# Fitting a minibinder to a Paenibacillus SDR oxidoreductase

The site on this SDR family NAD(P)-dependent oxidoreductase from Paenibacillus posed a problem of mixed chemistry. Methionines, leucines, prolines and alanines shared the surface with lysines, a histidine and a tyrosine, so a binder had to cover nonpolar atoms while leaving polar groups either a partner or access to water.

Target sequence: MNTIIVTGASRGIGKAMAERLAADDANHVVCISRTANQLQQPARGGRLDHIAFDLSRTDALDALMDEVFALTDLSCTWRLIWVNNAAVLAPLGPIEECEAGEIAQHVEVNLLAPMLLTSLFIKRTRSLEVDKRLLNISSASAKHLLPGMSCYSASKVALDVFTRCVALEQEKETYPVKVASVWPGMIDTDMQKEARTANFPSSGMFVAAQSGGYLTTPEYTAERLVELLFSESFGSEAVVEKL

Starting binder, 94 residues: MTPQFRRQNADAREMKRTLQNLIAYADLNSDIDADWALLAYEATQNYLAKVLKEAVSEEEREEARRLMQEVEEIYGPYNEANQAQKRLREARQQ

Computed backbone of the complex, before any changes:
Amino acid sequence: MNTIIVTGASRGIGKAMAERLAADDANHVVCISRTANQLQQPARGGRLDHIAFDLSRTDALDALMDEVFALTDLSCTWRLIWVNNAAVLAPLGPIEECEAGEIAQHVEVNLLAPMLLTSLFIKRTRSLEVDKRLLNISSASAKHLLPGMSCYSASKVALDVFTRCVALEQEKETYPVKVASVWPGMIDTDMQKEARTANFPSSGMFVAAQSGGYLTTPEYTAERLVELLFSESFGSEAVVEKL
Amino acid sequence: MTPQFRRQNADAREMKRTLQNLIAYADLNSDIDADWALLAYEATQNYLAKVLKEAVSEEEREEARRLMQEVEEIYGPYNEANQAQKRLREARQQ
Repeated sequence: MNTIIVTGASRGIGKAMAERLAADDANHVVCISRTANQLQQPARGGRLDHIAFDLSRTDALDALMDEVFALTDLSCTWRLIWVNNAAVLAPLGPIEECEAGEIAQHVEVNLLAPMLLTSLFIKRTRSLEVDKRLLNISSASAKHLLPGMSCYSASKVALDVFTRCVALEQEKETYPVKVASVWPGMIDTDMQKEARTANFPSSGMFVAAQSGGYLTTPEYTAERLVELLFSESFGSEAVVEKL
Repeated sequence: MTPQFRRQNADAREMKRTLQNLIAYADLNSDIDADWALLAYEATQNYLAKVLKEAVSEEEREEARRLMQEVEEIYGPYNEANQAQKRLREARQQ
């Protein structure tokens, strides 16, 4: 079977990916999110499990990995996939107006957690002789810098650089993890709504994206992400800038 | 000029600089970069249209209009270059 772990699966593209993946009886999907998503075990689909976890708890990620692998049957797995999708947008605004606790939490969720999960995933699966893939959900904000989004842009560009370095390291491995990051586009999600309703200098661009018809659906984006994840060329580009 | 207008004017100038920076780093072959530049342009002009409506003096209205024209002068050449490059890519694909 394909075993797929998705963080941030309670809403947005993470939920849409989990729904699409769980509809295939070849798949075992493990969802990680702070709250239970509304996904139900499909009658004719694959297996779906959920772990409630707050990814800002970076001191507990080793225990999270224990729980994930306790739920999975790696003896029946021919492809193992990890998707780091969980992210926060906050804090938004000039950096001197951002609260220190929110800045710290942002870095923990958007950068430290995916870095640590990547490290743990690679370490714990080093001897596993299957097709292994890891996808980091990044953003065009890594390139396109907007006042008021300094934390988000910093975490996403750092995630892209981290992914490129890990891809180079994996080239020499006998059983590598293929890694990539992706810019998924402008998607009609709660995060997009947060950006266009927040009181910060760049919110007008997100209003324009919504009113101008630039937003795609989470379902369409999830379809394109699943196609990327199962592509024979996955990992050939460390940073996928267009789906 | 009123304190409200001075704040709005400073915000509009920041939005204009953001548009300039997006254009400076834009790849003319990138539709994604073009979308970001267009959205910054539209957001800036929409904001300035709001500033113009809220202005309480002709001095404030003239300054808002001047900034709108400056934004047009920044975006126009980029848009023309981007559209020209797009036509070249489409012709090569035929």

Nothing was measured: all structures and outcomes here were computed. Each candidate was made from, and compared with, the best design up to that point, called the baseline.

## 1. D35N

Between the baseline and the D35N candidate, neither was predicted to be the better binder. Asp35, on the binder's second helix, had no persistent contact with the target, and asparagine found none either. Removing the charge alone seemed to matter little, and the starting design remained the baseline.

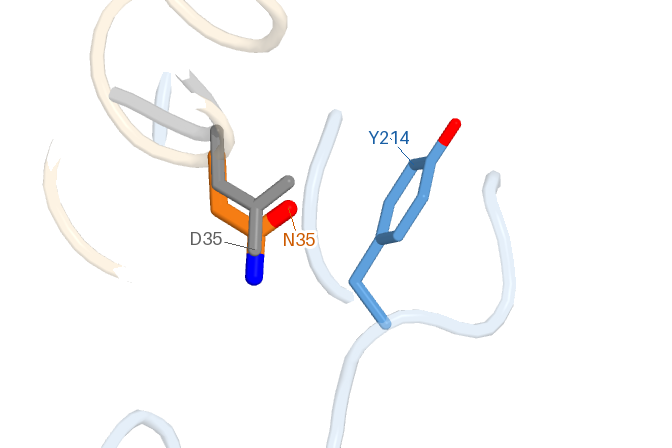
D35N and target Tyr214, with the old side chain gray, the new one orange and the target blue. In every panel, a dashed line is a polar contact in that particular model; the text counts only contacts that most of the models share.

## 2. L39F/A43L

With L39F/A43L included, the binder was expected to fall far short of the baseline. Binder Leu39 had rested against target Met186, Ala208, Ala209 and Tyr214, and binder Ala43 against target Gly204 and Met205. The candidate could not be placed reliably on the target and was dropped. Enlarging two residues a helical turn apart may have crowded the interface, though this pair alone could not apportion the blame.

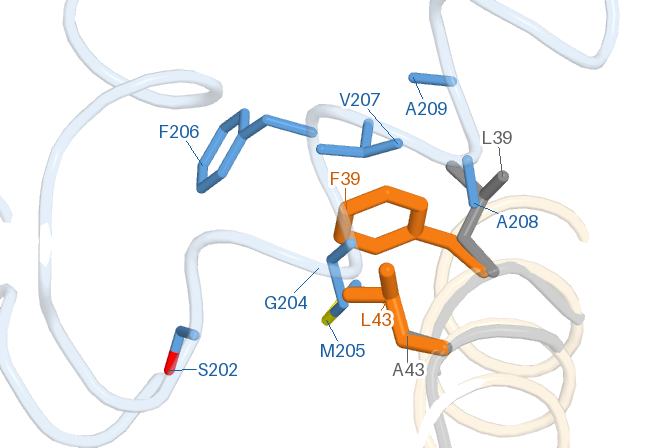
L39F/A43L laid onto the baseline pose, with target residues Ser202 through Ala209.

## 3. L38D/A43M

The predicted effect of L38D/A43M on affinity was detrimental. Binder Leu38 had leaned on target Tyr214, while binder Ala43 met target Gly204 and Met205. The candidate's position was too uncertain to assign new contacts. A carboxylate is a poor replacement for leucine against an aromatic ring, and methionine needs much more room than alanine, so either could have been responsible. Neither was kept.

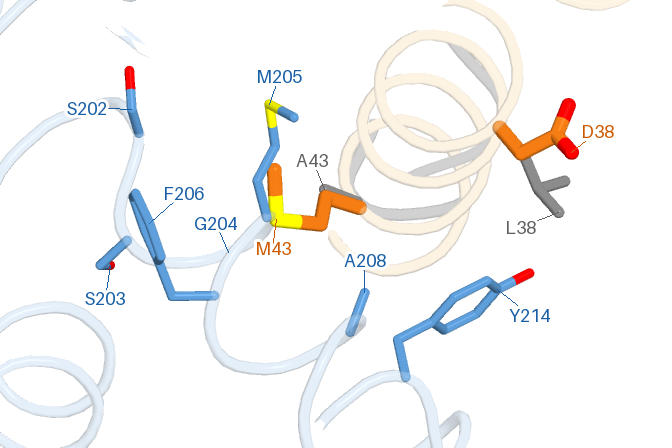
L38D/A43M laid onto the baseline pose, with target residues including Gly204, Met205 and Tyr214.

## 4. E14L

In short, E14L gave better predicted binding. Glu14, on the binder's first helix, had touched target Pro147. Leucine kept that contact and also reached target Pro201. Proline rings present mostly hydrocarbon, which probably suited leucine better than a charged side chain that is costly to strip of water. This candidate became the baseline.

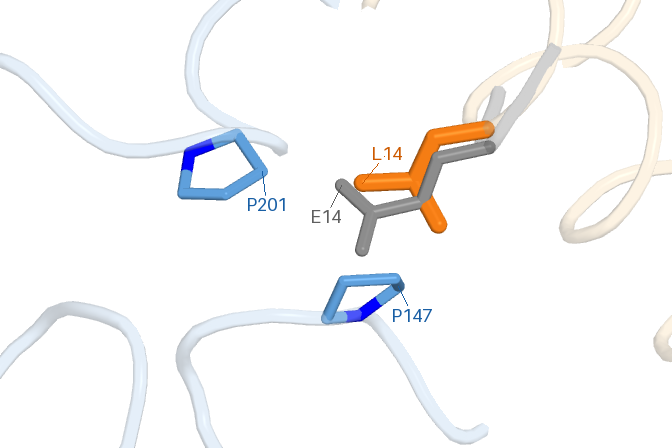
E14L with target Pro147 and Pro201.

## 5. L22K

With L22K, the computed affinity for the target fell. Leu22, on the binder's first helix, had lain against target His144, whereas lysine formed a hydrogen bond to the backbone of target Leu145. The new bond apparently did not repay the lost packing and the cost of drawing a charged amine away from water. Leu22 stayed.

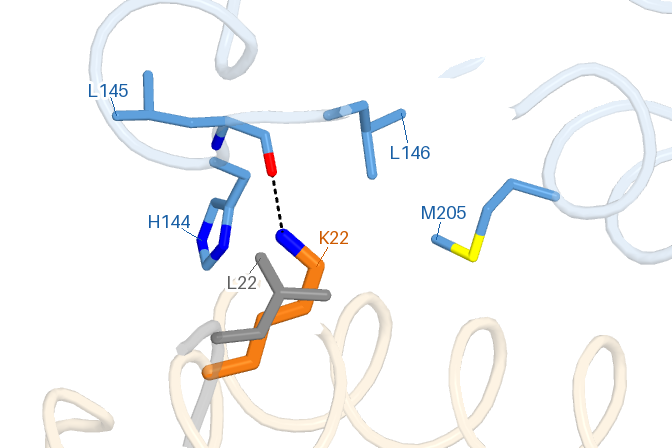
L22K with target His144, Leu145, Leu146 and Met205.

## 6. W36F

With W36F in place, the modelled binder plausibly held the target less well. Trp36, on the binder's second helix, had spanned target Ala140, His144, Leu146, Met186 and Met205. Phenylalanine still met Ala140, His144 and Met186 but lost Leu146 and Met205. A single ring seemed too small to cover the surface that the indole had covered, and tryptophan was retained.

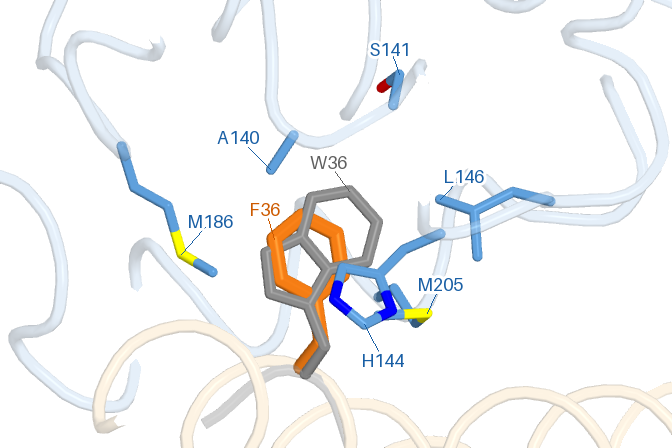
W36F with target Ala140, Ser141, His144, Leu146, Met186 and Met205.

## 7. A40I/A43L

Of the baseline and the A40I/A43L candidate, the better predicted binder was the baseline, by a wide margin. Binder Ala40 had sat against target Met205, and binder Ala43 against target Gly204. No dependable arrangement of the new complex emerged. Alanines let a helix approach closely, so larger branched side chains may have held it off the surface, although their separate effects were unresolved. Both alanines stayed.

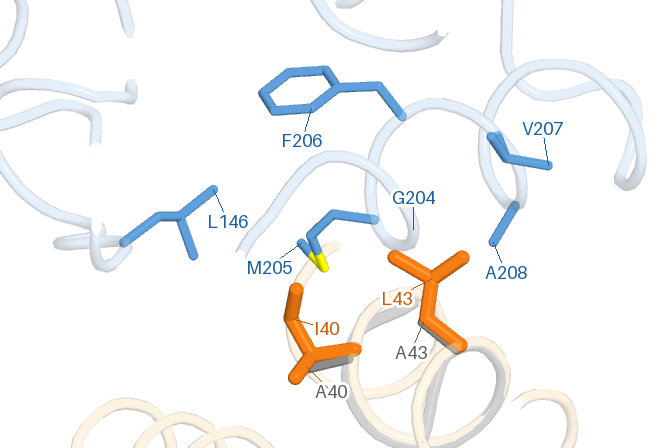
A40I/A43L laid onto the baseline pose, with target Leu146 and Gly204 through Ala208.

## 8. T18I/D31A

As long as it carried T18I/D31A, the binder was predicted to underperform the baseline badly. Thr18, on the binder's first helix, had contacted target Pro147, and Asp31, on its second, had only grazed target Lys242. The candidate had no trustworthy placement and was set aside. Extra bulk beside the proline or a lost attraction to the lysine might have contributed, but these modest contacts did not explain so large a loss.

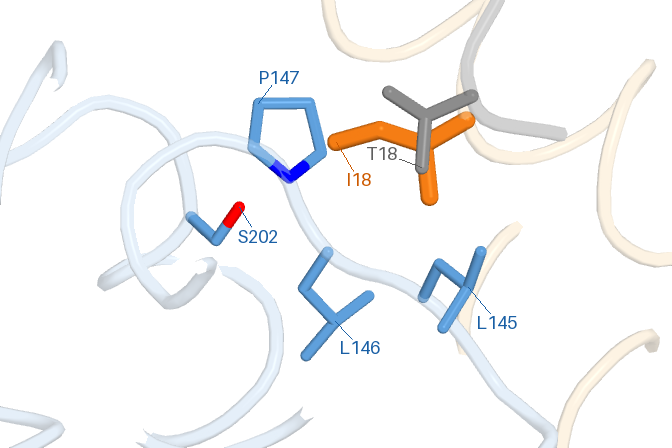
T18I with target Leu145, Leu146, Pro147 and Ser202.

## 9. D27G

The effect of D27G on computed affinity was unfavorable. Asp27, in the loop between the binder's first two helices, had brushed target Lys143, and glycine made no lasting contact. The aspartate may have offered a useful negative charge near the lysine, or glycine may have loosened the loop. The baseline kept Asp27.

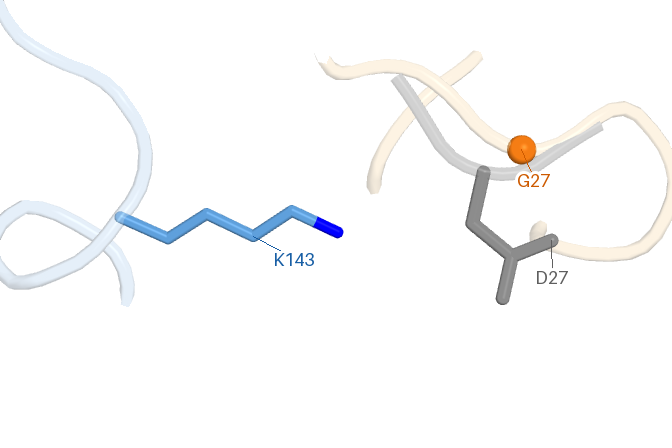
D27G with target Lys143.

## 10. W36N

The short version for W36N was much worse predicted binding. Binder Trp36 had bridged target Ala140, His144, Leu146, Met186 and Met205, and with asparagine the binder could not be positioned with any certainty. A small polar amide presumably replaced even less of the indole's broad surface than phenylalanine had, consistent with the heavier penalty. The substitution was discarded.

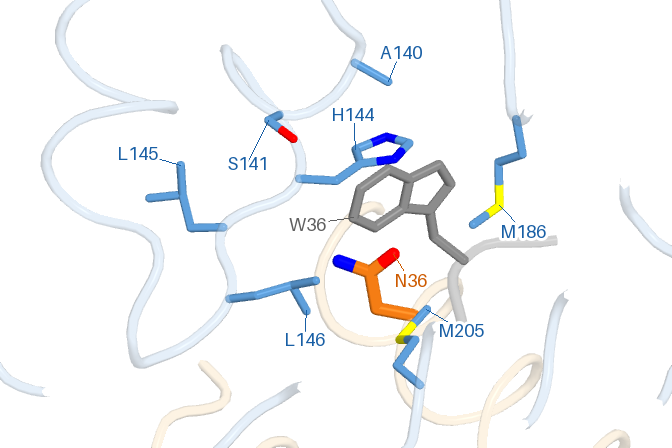
W36N with target residues including Ala140, His144, Leu146, Met186 and Met205.

## 11. D35M

With D35M, the predicted affinity rose. In the E14L baseline, binder Asp35 lay against target Tyr214, and methionine kept that contact while extending to target Met186. Since asparagine had made no appreciable difference earlier, the gain probably came from the reach of a flexible nonpolar side chain more than from removal of the charge. The baseline became E14L/D35M.

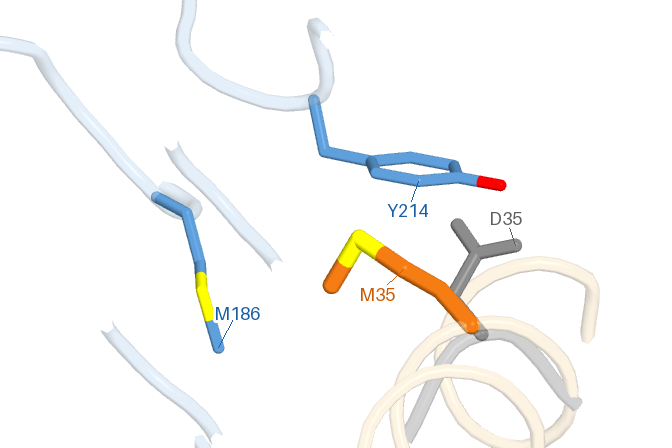
D35M with target Met186 and Tyr214.

## 12. D33V

Once D33V was in place, the modelled binder plausibly bound far worse. Asp33, early in the binder's second helix, had formed a salt bridge with target Lys143 and had both hydrogen-bonded to and rested on target His144. Valine preserved only the packing. Elsewhere, binder Trp36 gained a contact with target Ser141, while binder Ile32 lost target Lys242. The missing polar interactions were the likeliest cause, and Asp33 was retained.

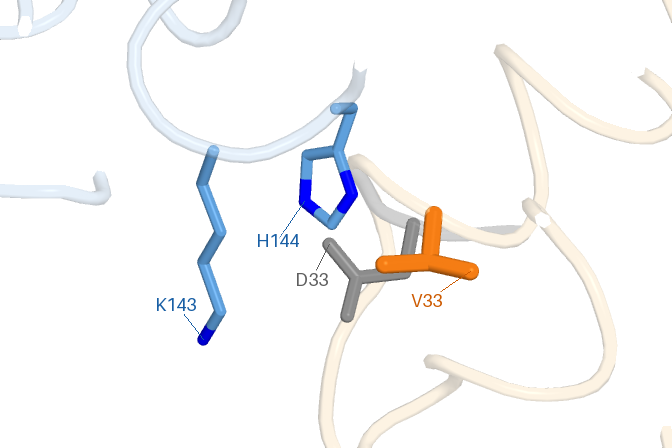
D33V with target Lys143 and His144.

## 13. L39F

Of the baseline and the L39F candidate, neither came out ahead in predicted binding. Binder Phe39 kept leucine's contacts with target Met186, Ala208, Ala209 and Tyr214 and added Met205. However, binder Met35 lost target Met186, and binder Trp36 lost target Met205, so the ring seemed to gain surface at its neighbors' expense. Leu39 stayed. This tolerance cast suspicion on A43L in candidate 2, although the baseline had changed since then.

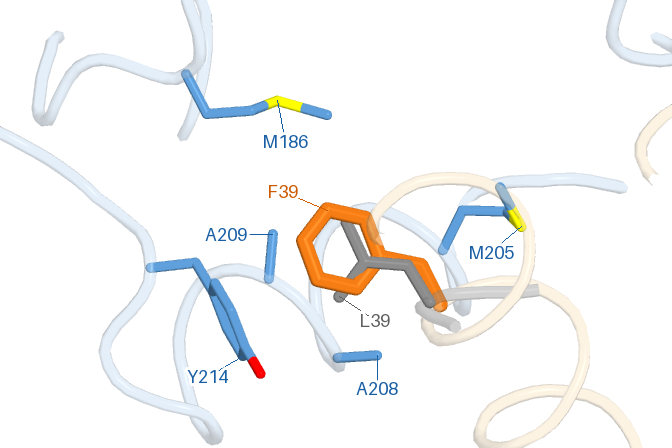
L39F with target Met186, Met205, Ala208, Ala209 and Tyr214.

## 14. Y25G/E42I

With Y25G/E42I included, the binder was expected to outbind the baseline. Position 25, on the binder's first helix, only skimmed target Lys143, whether as tyrosine or glycine. On the second helix, Glu42 had made glancing contact with target Ala208 and Tyr214, whereas isoleucine settled against Ala208. That firmer nonpolar contact offered a reasonable explanation, but neither substitution was tested alone. Both were carried into the baseline.

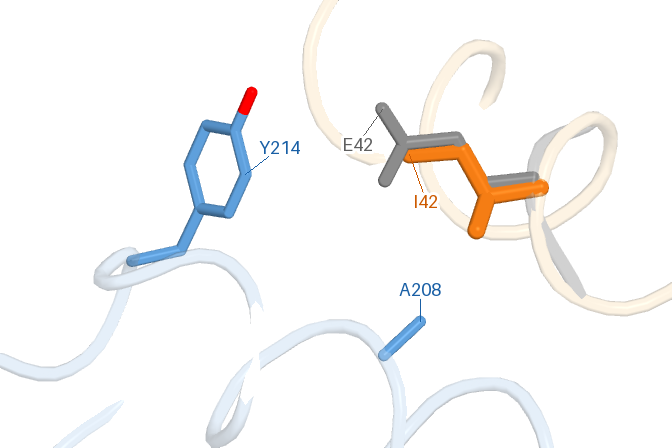
E42I with target Ala208 and Tyr214.

## 15. L22K/L39F

The predicted effect of L22K/L39F on affinity was strongly detrimental. Binder Lys22 again traded packing against target His144 for a hydrogen bond to the Leu145 backbone, and binder Phe39 again added target Met205 to leucine's contacts. Binder Asp31 gained a salt bridge with target Lys242 and binder Trp36 reached target Phe206, but binder Thr18 lost target Pro147.

The earlier single substitutions made L22K the likelier culprit, though the contacts did not explain why the loss was larger here. The new interactions evidently failed to compensate, and the baseline stood.

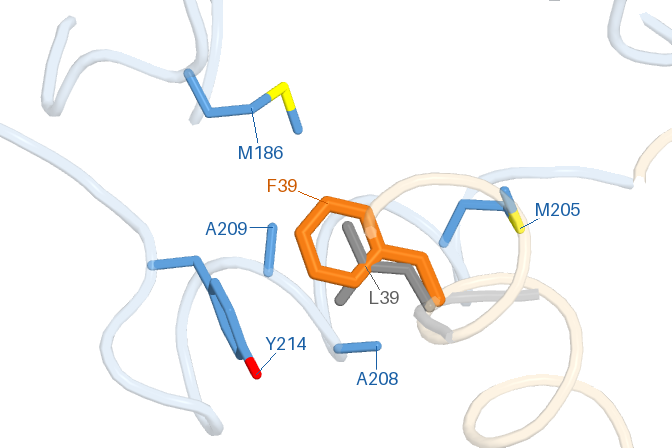
L39F with target Met186, Met205, Ala208, Ala209 and Tyr214.

## The best design and what the target wants

The best design was candidate 14, which carried E14L/Y25G/D35M/E42I and was predicted to bind far better than the start. Its interface was modelled with confidence. In that complex, binder Leu14 still met target Pro147, although its contact with Pro201 was no longer evident.

Final sequence: MTPQFRRQNADARLMKRTLQNLIAGADLNSDIDAMWALLAYIATQNYLAKVLKEAVSEEEREEARRLMQEVEEIYGPYNEANQAQKRLREARQQ

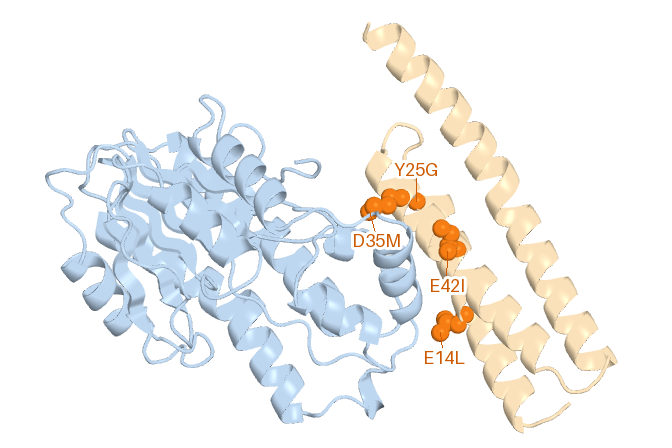
The final complex, with the target pale blue, the binder pale orange and the side chains that differ from the start as orange spheres.

The predictions favored an interface carried mainly by the binder's second helix. It needed the broad ring system of Trp36 across the target's nonpolar patch and the carboxylate of Asp33 against target Lys143 and His144. Around these, the favored side chains were nonpolar: methionine at 35 toward target Met186, leucine at 38 on target Tyr214, leucine or phenylalanine at 39, and isoleucine at 42 on target Ala208, the last tested only with Gly25. The first helix contributed leucines at 14 and 22, against target Pro147 and His144 respectively.

The predictions argued against shrinking binder Trp36, replacing the carboxylate at 33 with a nonpolar group, placing lysine at 22 or putting glycine at 27. On the less direct evidence of paired substitutions, they also favored keeping binder Thr18 and Asp31, avoiding a negative charge at 38, and leaving positions 40 and 43 as small as alanine where the helix passed target Gly204 and Met205.